The target is the lactose/cellobiose-specific IIB subunit of a Clostridium phosphotransferase system.

Target sequence: MKIVLVCLNGMSTGDLVNKMNKISIEKNLDLDITGVGYTDIVKEIDGASVILLGPQVKHYIRKVREMAEPKEIPVQIIDHITYGMRNADKVIDLALNIAKK

Starting nanobody, numbered sequentially along its chain: QVQLQESGGGLVQAGGSLRLSCAAAGRVSELRWMGWFRQAPGKEREFVGTMMWSNGVKYYADSVKGRFIISRDNAKNTVYLQMNSLKPEDTAVYYCAAALKSSRVIRRNTYWGQGTQVTVSS

Co-folded model of the target and the binder:
Amino acid sequence: MKIVLVCLNGMSTGDLVNKMNKISIEKNLDLDITGVGYTDIVKEIDGASVILLGPQVKHYIRKVREMAEPKEIPVQIIDHITYGMRNADKVIDLALNIAKK
Amino acid sequence: QVQLQESGGGLVQAGGSLRLSCAAAGRVSELRWMGWFRQAPGKEREFVGTMMWSNGVKYYADSVKGRFIISRDNAKNTVYLQMNSLKPEDTAVYYCAAALKSSRVIRRNTYWGQGTQVTVSS
């Protein structure tokens, strides 16, 4: 399952993305977590099961949904506490809960 | 698809060392990570360690940290597991695993080898 994490720039999500991928491998969840900046969403949107926005890019949610809805990809914002704490387990749970089956 | 071929298993005395190899063939340009899992009789398969293919970052289970070392040979698309200071509780079938990058076409992405037996005698 492909999870696309969107942030202000690709570097700000690197630690969270690494933590999520580590958990996925260790628990054998078969997740592919990819972090991108807003302008690079088009490169990663194909095959995505869910798009998650960091709180710093929440103002892009309408534009992201315009790209995602024709492909039936759900879009959600990660709350600022979960994101700020790098709570990878909680972000994985959010992604699994909203992902199109 | 990716095909995985493990080798190097066997019988070894406690405190000894063993090196496992896993060669990948097929869509190796799409590798995200390669790594190792193990399954002891009557237990669930457990994570041992992995290497992320793009940047070489390694992760290990706590039970093997400092004793097991993952390495690779990029030219051969091969990952290795150097197992040092082996204990009887390391006895298991060791499985190579690899994951490919997800895409519209590739949606289930983890591939497994057939496993190789490692037996550590006391």

Every structure and outcome here comes from computational prediction, and none was measured in a laboratory.

Consider K101H + N109H, both in the binder's CDR3. Relative to the starting design, predicted affinity is sharply lowered. K101 only grazes target D32, while the backbone of N109 hydrogen-bonds to target D30. The variant has no reliable docked position, so neither histidine's contacts can be read. Both changes are discarded.

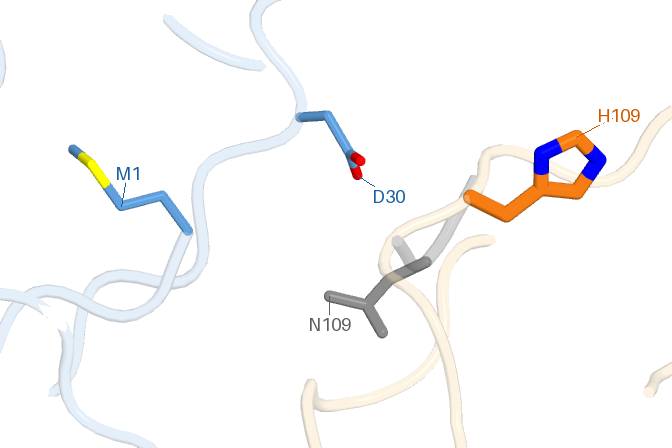
N109H near target M1 and D30, with the old side chain gray, the new one orange and target residues blue. In every panel, a dashed line is a polar contact in that particular model; the description keeps to bonds found in a majority of the models.

Y59K + K101V is a large loss for predicted binding. Y59, in CDR2, rests against K22 on a target helix. A lysine there would trade an aromatic surface for a positive charge beside another lysine, a plausible liability. However, the variant cannot be placed with confidence, and V101 may share the blame.

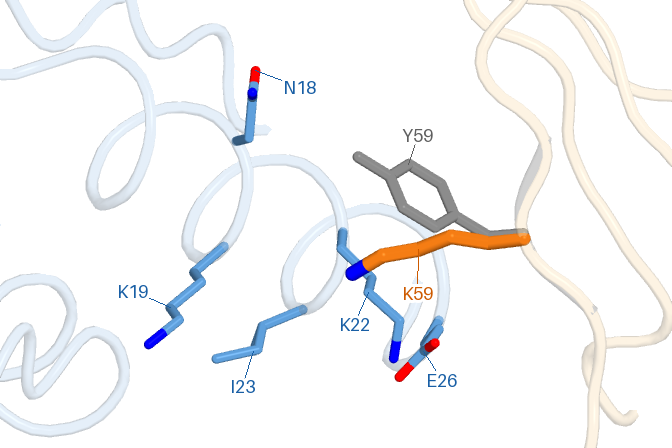
Y59K, overlaid on the earlier design's pose, near target N18, K22 and E26.

With R32Y + K101Y, the binder is predicted to perform far below the starting design. Binder R32, in CDR1, lies against target D32, forms a salt bridge with it and hydrogen-bonds to the backbone of target L31. Tyrosine cannot supply that charge pairing, although without a dependable pose its effect cannot be separated from that of Y101.

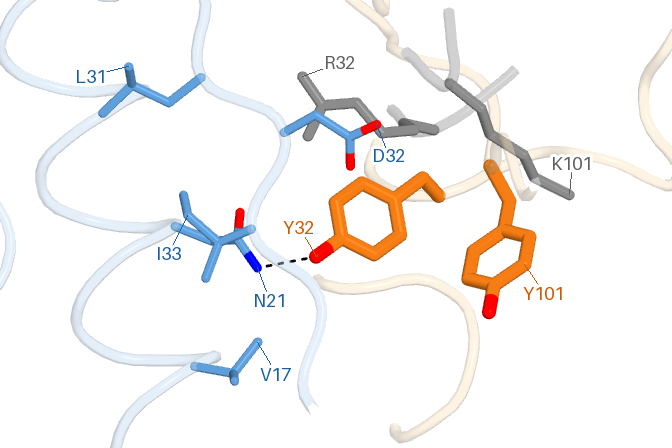
R32Y + K101Y near target N21, L31 and D32.

The binder carrying Y59W + S102D underperforms the starting design in modelled binding. W59 extends the contact with target K22 to N21 and I25, while binder M52 loses touch with I25. In CDR3, S102 lies against target K2 and D32, hydrogen-bonding to D32 through both backbone and side chain. D102 keeps the backbone bond and adds bonds to the backbone of target M1 and K2, but it also brings a carboxylate close to D32, which may outweigh them.

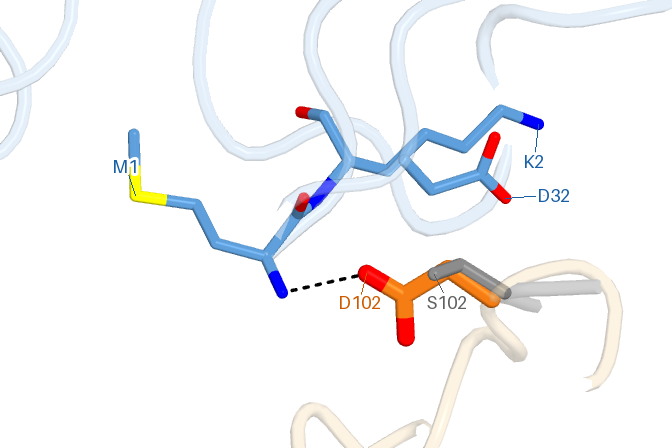
S102D beside target M1, K2 and D32.

Next to the starting design, the Y59W + S102A variant is predicted to bind better. W59 covers target K22 and I25 and hydrogen-bonds to E26. Binder M52 again leaves I25, and R104 gains contact with target G47. A102 gives up the serine hydroxyl's bond but preserves the backbone bond to target D32 and the contacts with K2 and D32. This variant differs from the previous one only at 102, so alanine is favored over aspartate, probably because it is small and uncharged. The tryptophan's own share is unresolved. Both changes are carried forward.

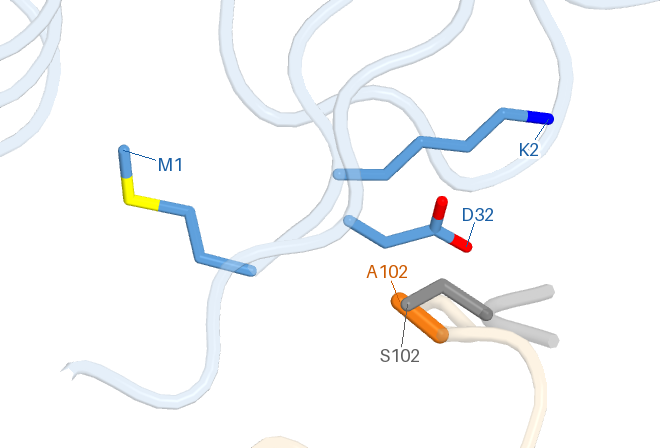
S102A beside target M1, K2 and D32.

What R32N + R104N produces is weaker predicted binding than the best design so far. Binder R32, which here also hydrogen-bonds to target N21, becomes a short asparagine that scarcely reaches target L31 and D32. N104 bonds to the backbone of target G47 and removes a positive charge near K71, while binder W59 trades its bond to E26 for contact with N18. Losing the arginine's network at 32 seems the likeliest cost.

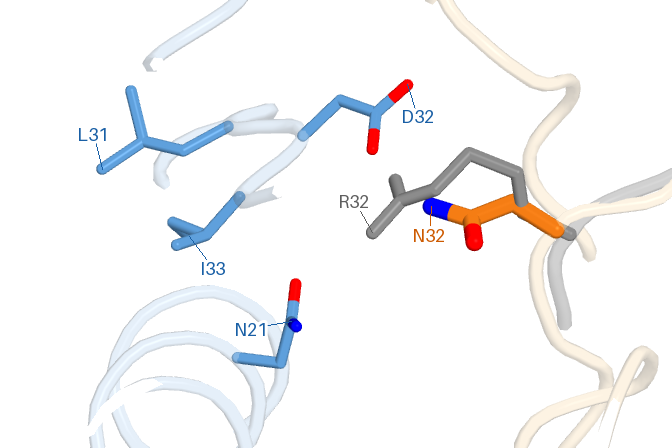
R32N near target N21, L31 and D32.

Consider R32F + S103N. Relative to the best design so far, computed affinity falls steeply. F32 lies against target N21 and D32, but its ring offers neither hydrogen bonds nor a salt bridge. Position 103 makes no lasting contact with either side chain. Binder R104 also leaves target G47, and N109 loses its bond to D30, suggesting a disturbance that extends into CDR3.

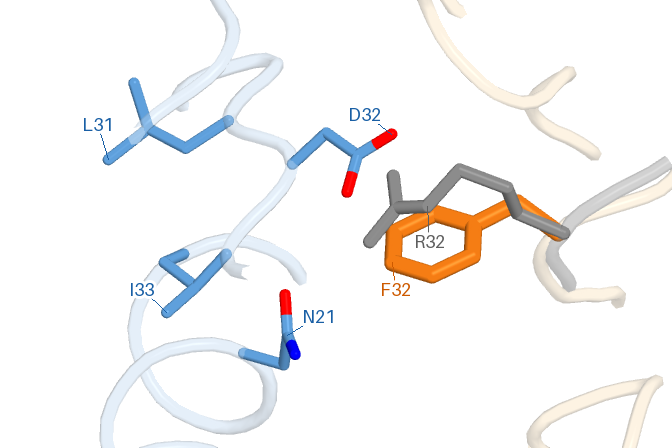
R32F near target N21, L31 and D32.

R32Y + W59Y amounts to a heavy loss for predicted binding, and no trustworthy pose emerges. The changes remove both the arginine's polar network and the tryptophan that spans target K22, I25 and E26. Since the starting design docks with Y59, suspicion falls mainly on position 32.

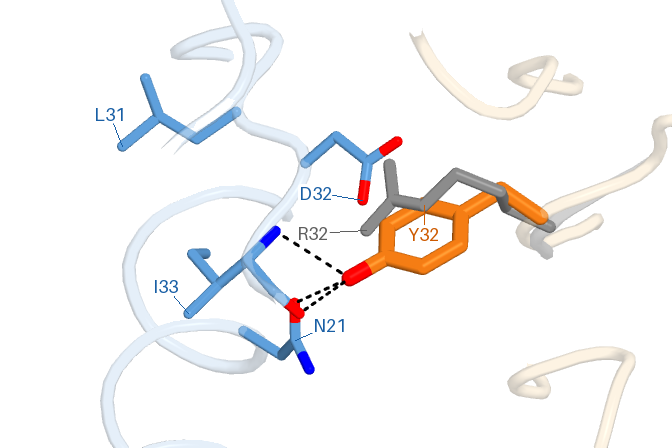
R32Y near target N21, L31 and D32.

With N109P + T110Q, the binder is expected to fall far short of the best design so far. Both original CDR3 residues hydrogen-bond to target D30 through their backbones, and T110 adds its hydroxyl. Proline lacks a backbone NH, and glutamine moves the polar group farther out. Either could spoil the hold on D30, but the docking is too uncertain to say which.

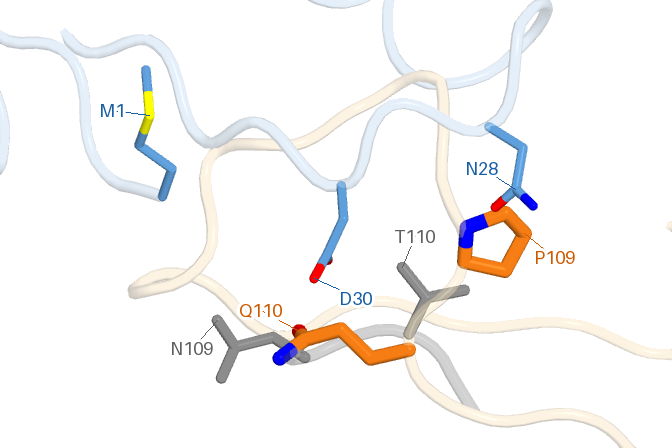
N109P + T110Q, overlaid on the earlier design's pose, near target M1, N28 and D30.

The binder carrying W53R + V105G outperforms the best design so far in predicted binding. Neither position, in CDR2 and CDR3 respectively, touches the target consistently before or after, and binder W59 even loses its hydrogen bond to target E26. The contacts do not explain the gain, though altered loop conformation is one possibility. Both changes are kept.

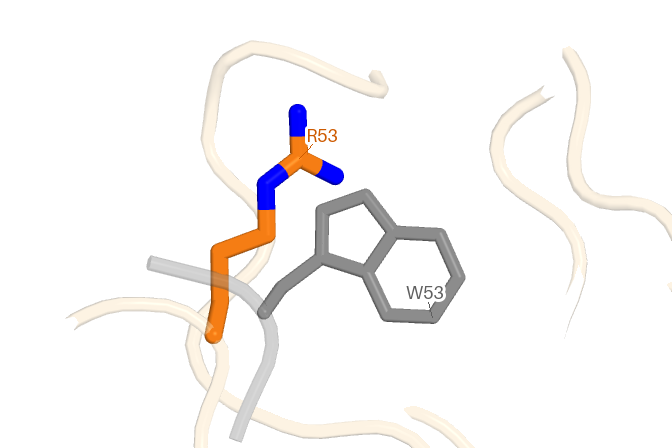
W53R, with no target residue close enough to be drawn.

Next to the best design so far, the R107T + N109W variant is modelled to bind much worse. Binder R107 only brushes target D30, whereas N109 bonds to it through the backbone. A bulky indole could displace that stretch of CDR3, but this remains conjecture because no convincing complex is found.

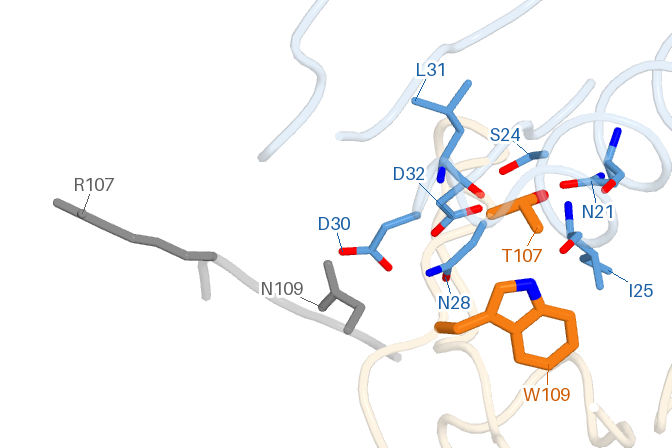
R107T + N109W, overlaid on the earlier design's pose, near target I25, N28 and D30.

What V57I + R107E produces is tighter predicted binding. In CDR2, the slightly longer I57 just reaches target N18, where valine makes no regular contact. E107, like the arginine before it, only skims target D30. These faint contacts do not account for the improvement, particularly as an acid near D30 is no obvious advantage. The pair joins the best design so far.

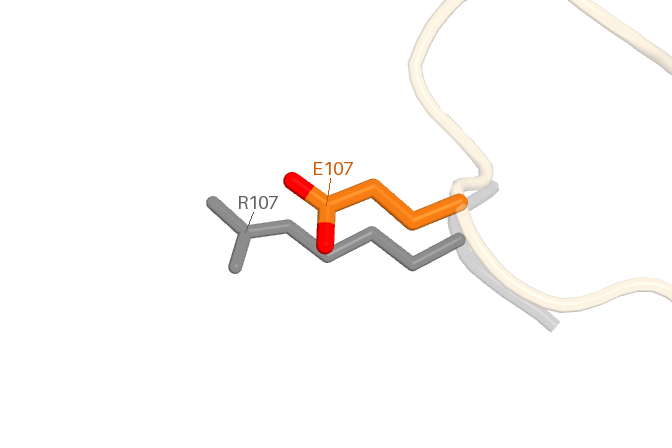
R107E, with no target residue near enough to appear.

Consider R104Y + N109D. Relative to the best design so far, predicted affinity is greatly reduced. Y104 settles against target G47, where the arginine by now has no stable contact. D109, however, loses the backbone bond to target D30 and sets a negative charge beside it. Aspartate is nearly the same shape as asparagine, so repulsion is a reasonable explanation, although this step does not isolate it.

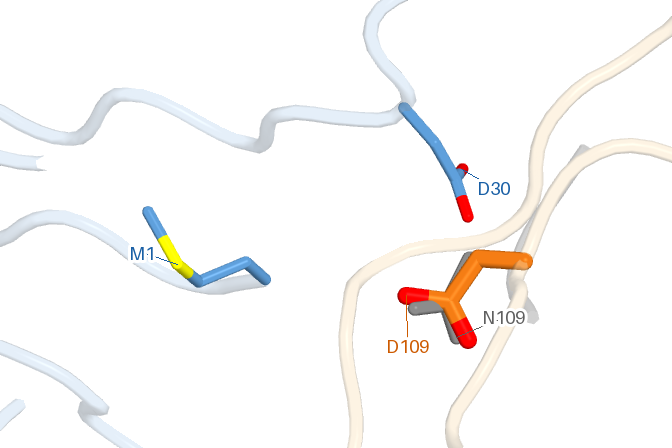
N109D near target M1 and D30.

R32F + N55T is a major setback for computed binding. Again F32 touches target N21 and D32 without replacing the arginine's salt bridge or hydrogen bonds. In CDR2, T55 gives up only a marginal contact with target N18. A second large loss with phenylalanine, beside a different companion change, points toward position 32.

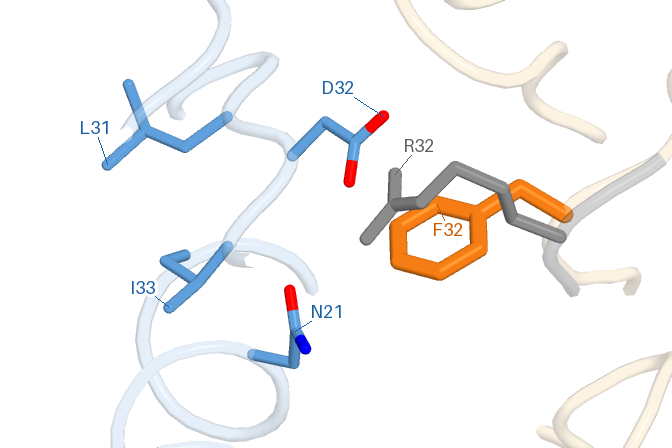
R32F beside target N21, L31 and D32.

With E107Y + T110N, the binder is predicted to do much worse than the best design so far. Y107 loses the faint contact with target D30. N110 hydrogen-bonds to target N28 and still lies against D30, but the threonine's bonds to D30 disappear, as does the backbone bond from binder N109. The new bond appears to be poor compensation for that arrangement.

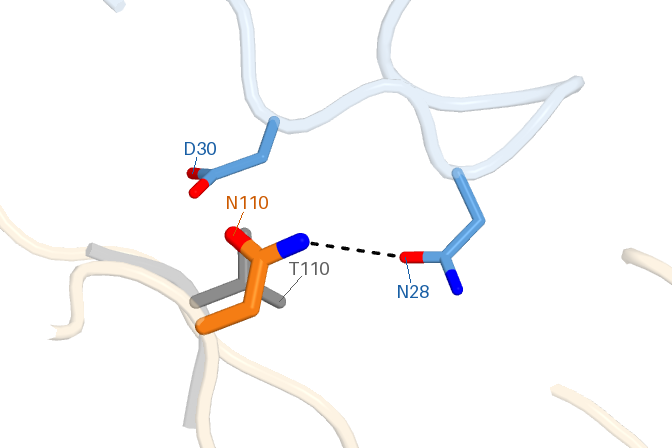
T110N beside target N28 and D30.

The binder carrying I57Y + K101G underperforms the best design so far in modelled binding. Y57 rests on target K22 and hydrogen-bonds to it, while G101 grazes target D32 much as lysine does. Binder W59 regains its bond to target E26 but leaves N18, and A102 picks up M1. These mostly added contacts do not explain the decline, though glycine may make CDR3 too flexible.

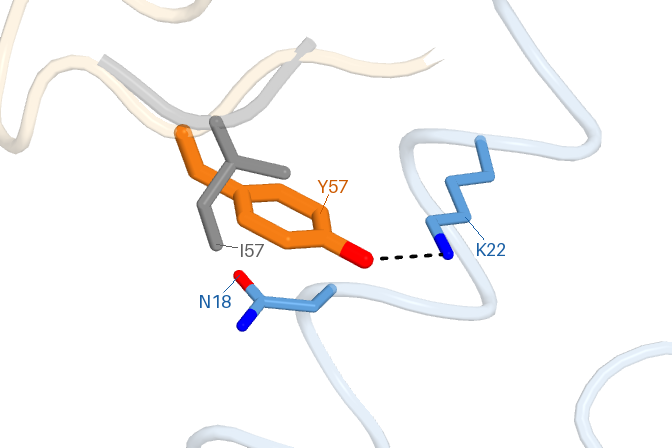
I57Y near target N18 and K22.

Next to the best design so far, the R32Q + T110K variant is predicted to bind far worse. Q32 retains the hydrogen bond to target N21 but loses L31 and D32. K110 forms a salt bridge with target D30 and bonds to N28, yet the backbone bonds from binder positions 109 and 110 to D30 are gone. Charge pairing at D30 does not rescue this variant, which suggests that the loop's precise fit matters.

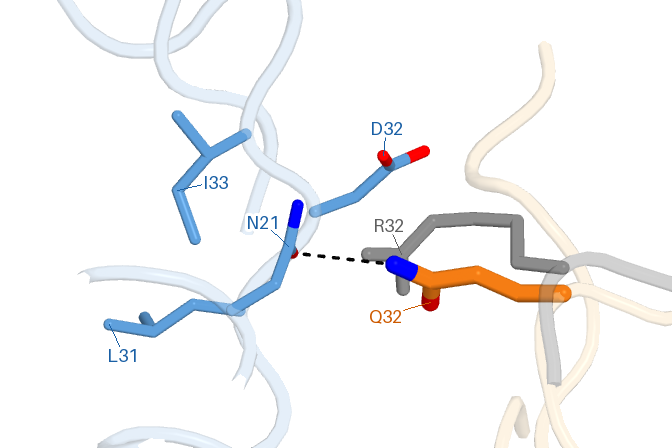
R32Q near target N21, L31 and D32.

What R32H + T110V produces is much weaker predicted binding, with no well-defined pose. Histidine is shorter than arginine and mostly neutral, so it is unlikely to reproduce the salt bridge with target D32. Valine keeps threonine's shape but lacks the hydroxyl that bonds to target D30. Either loss, or both, could be responsible.

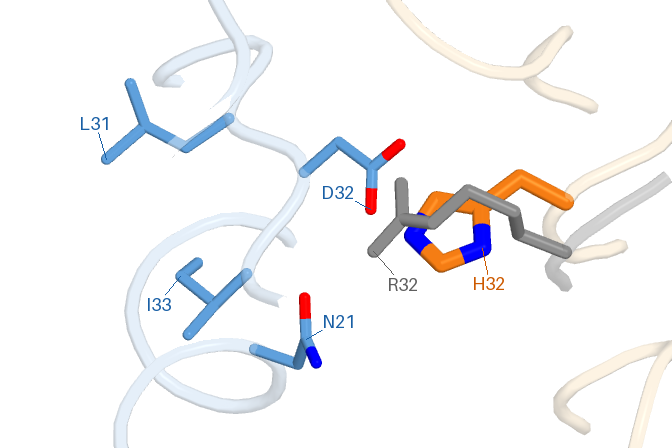
R32H near target N21, L31 and D32.

The best design overall carries W53R + V57I + Y59W + S102A + V105G + R107E. It has a confidently modelled interface and is predicted to bind far better than the starting design.

Final sequence: QVQLQESGGGLVQAGGSLRLSCAAAGRVSELRWMGWFRQAPGKEREFVGTMMRSNGIKWYADSVKGRFIISRDNAKNTVYLQMNSLKPEDTAVYYCAAALKASRGIERNTYWGQGTQVTVSS

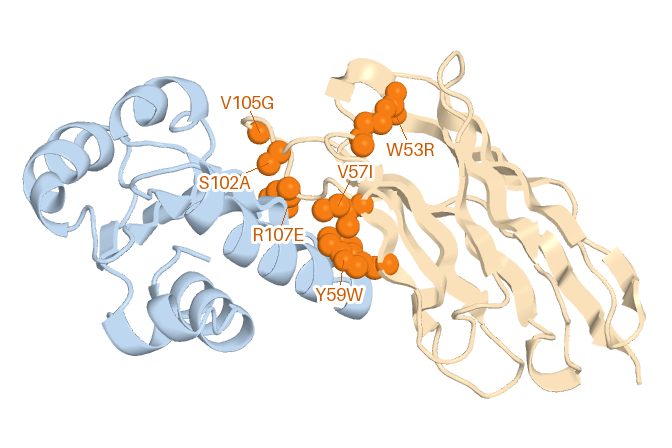
The whole final complex, with the target pale blue, the binder pale orange and side chains that differ from the start as orange spheres.

The predictions favor a binder that holds the target's acidic D30 and D32 with well-placed polar groups and covers the neighboring helix with large side chains. Binder position 32 calls for arginine, whose reach and charge link target N21, L31 and D32. Positions 109 and 110 favor asparagine and threonine, which present their backbones and a hydroxyl to target D30. Every replacement at these three positions accompanies a predicted loss, although always alongside a second change. Position 102 suits a small neutral residue such as alanine that preserves the backbone bond to target D32.

On the helix, binder W33, F47, T50 and W59 gather around target I25, with W59 also spanning N18, N21 and K22, while framework W112 rests on target N28. Of these binder positions only 59 is varied, and tryptophan there is favored in combination with A102. The predictions argue against aspartate at 102 or 109, against aromatic or shorter side chains at 32, and for leaving K101 in place, since no variant altering it improves. They also caution against judging a change by added contacts alone, because several variants gain hydrogen bonds and fare worse, while the paired changes at 53 and 105 and at 57 and 107 help with little or no direct contact.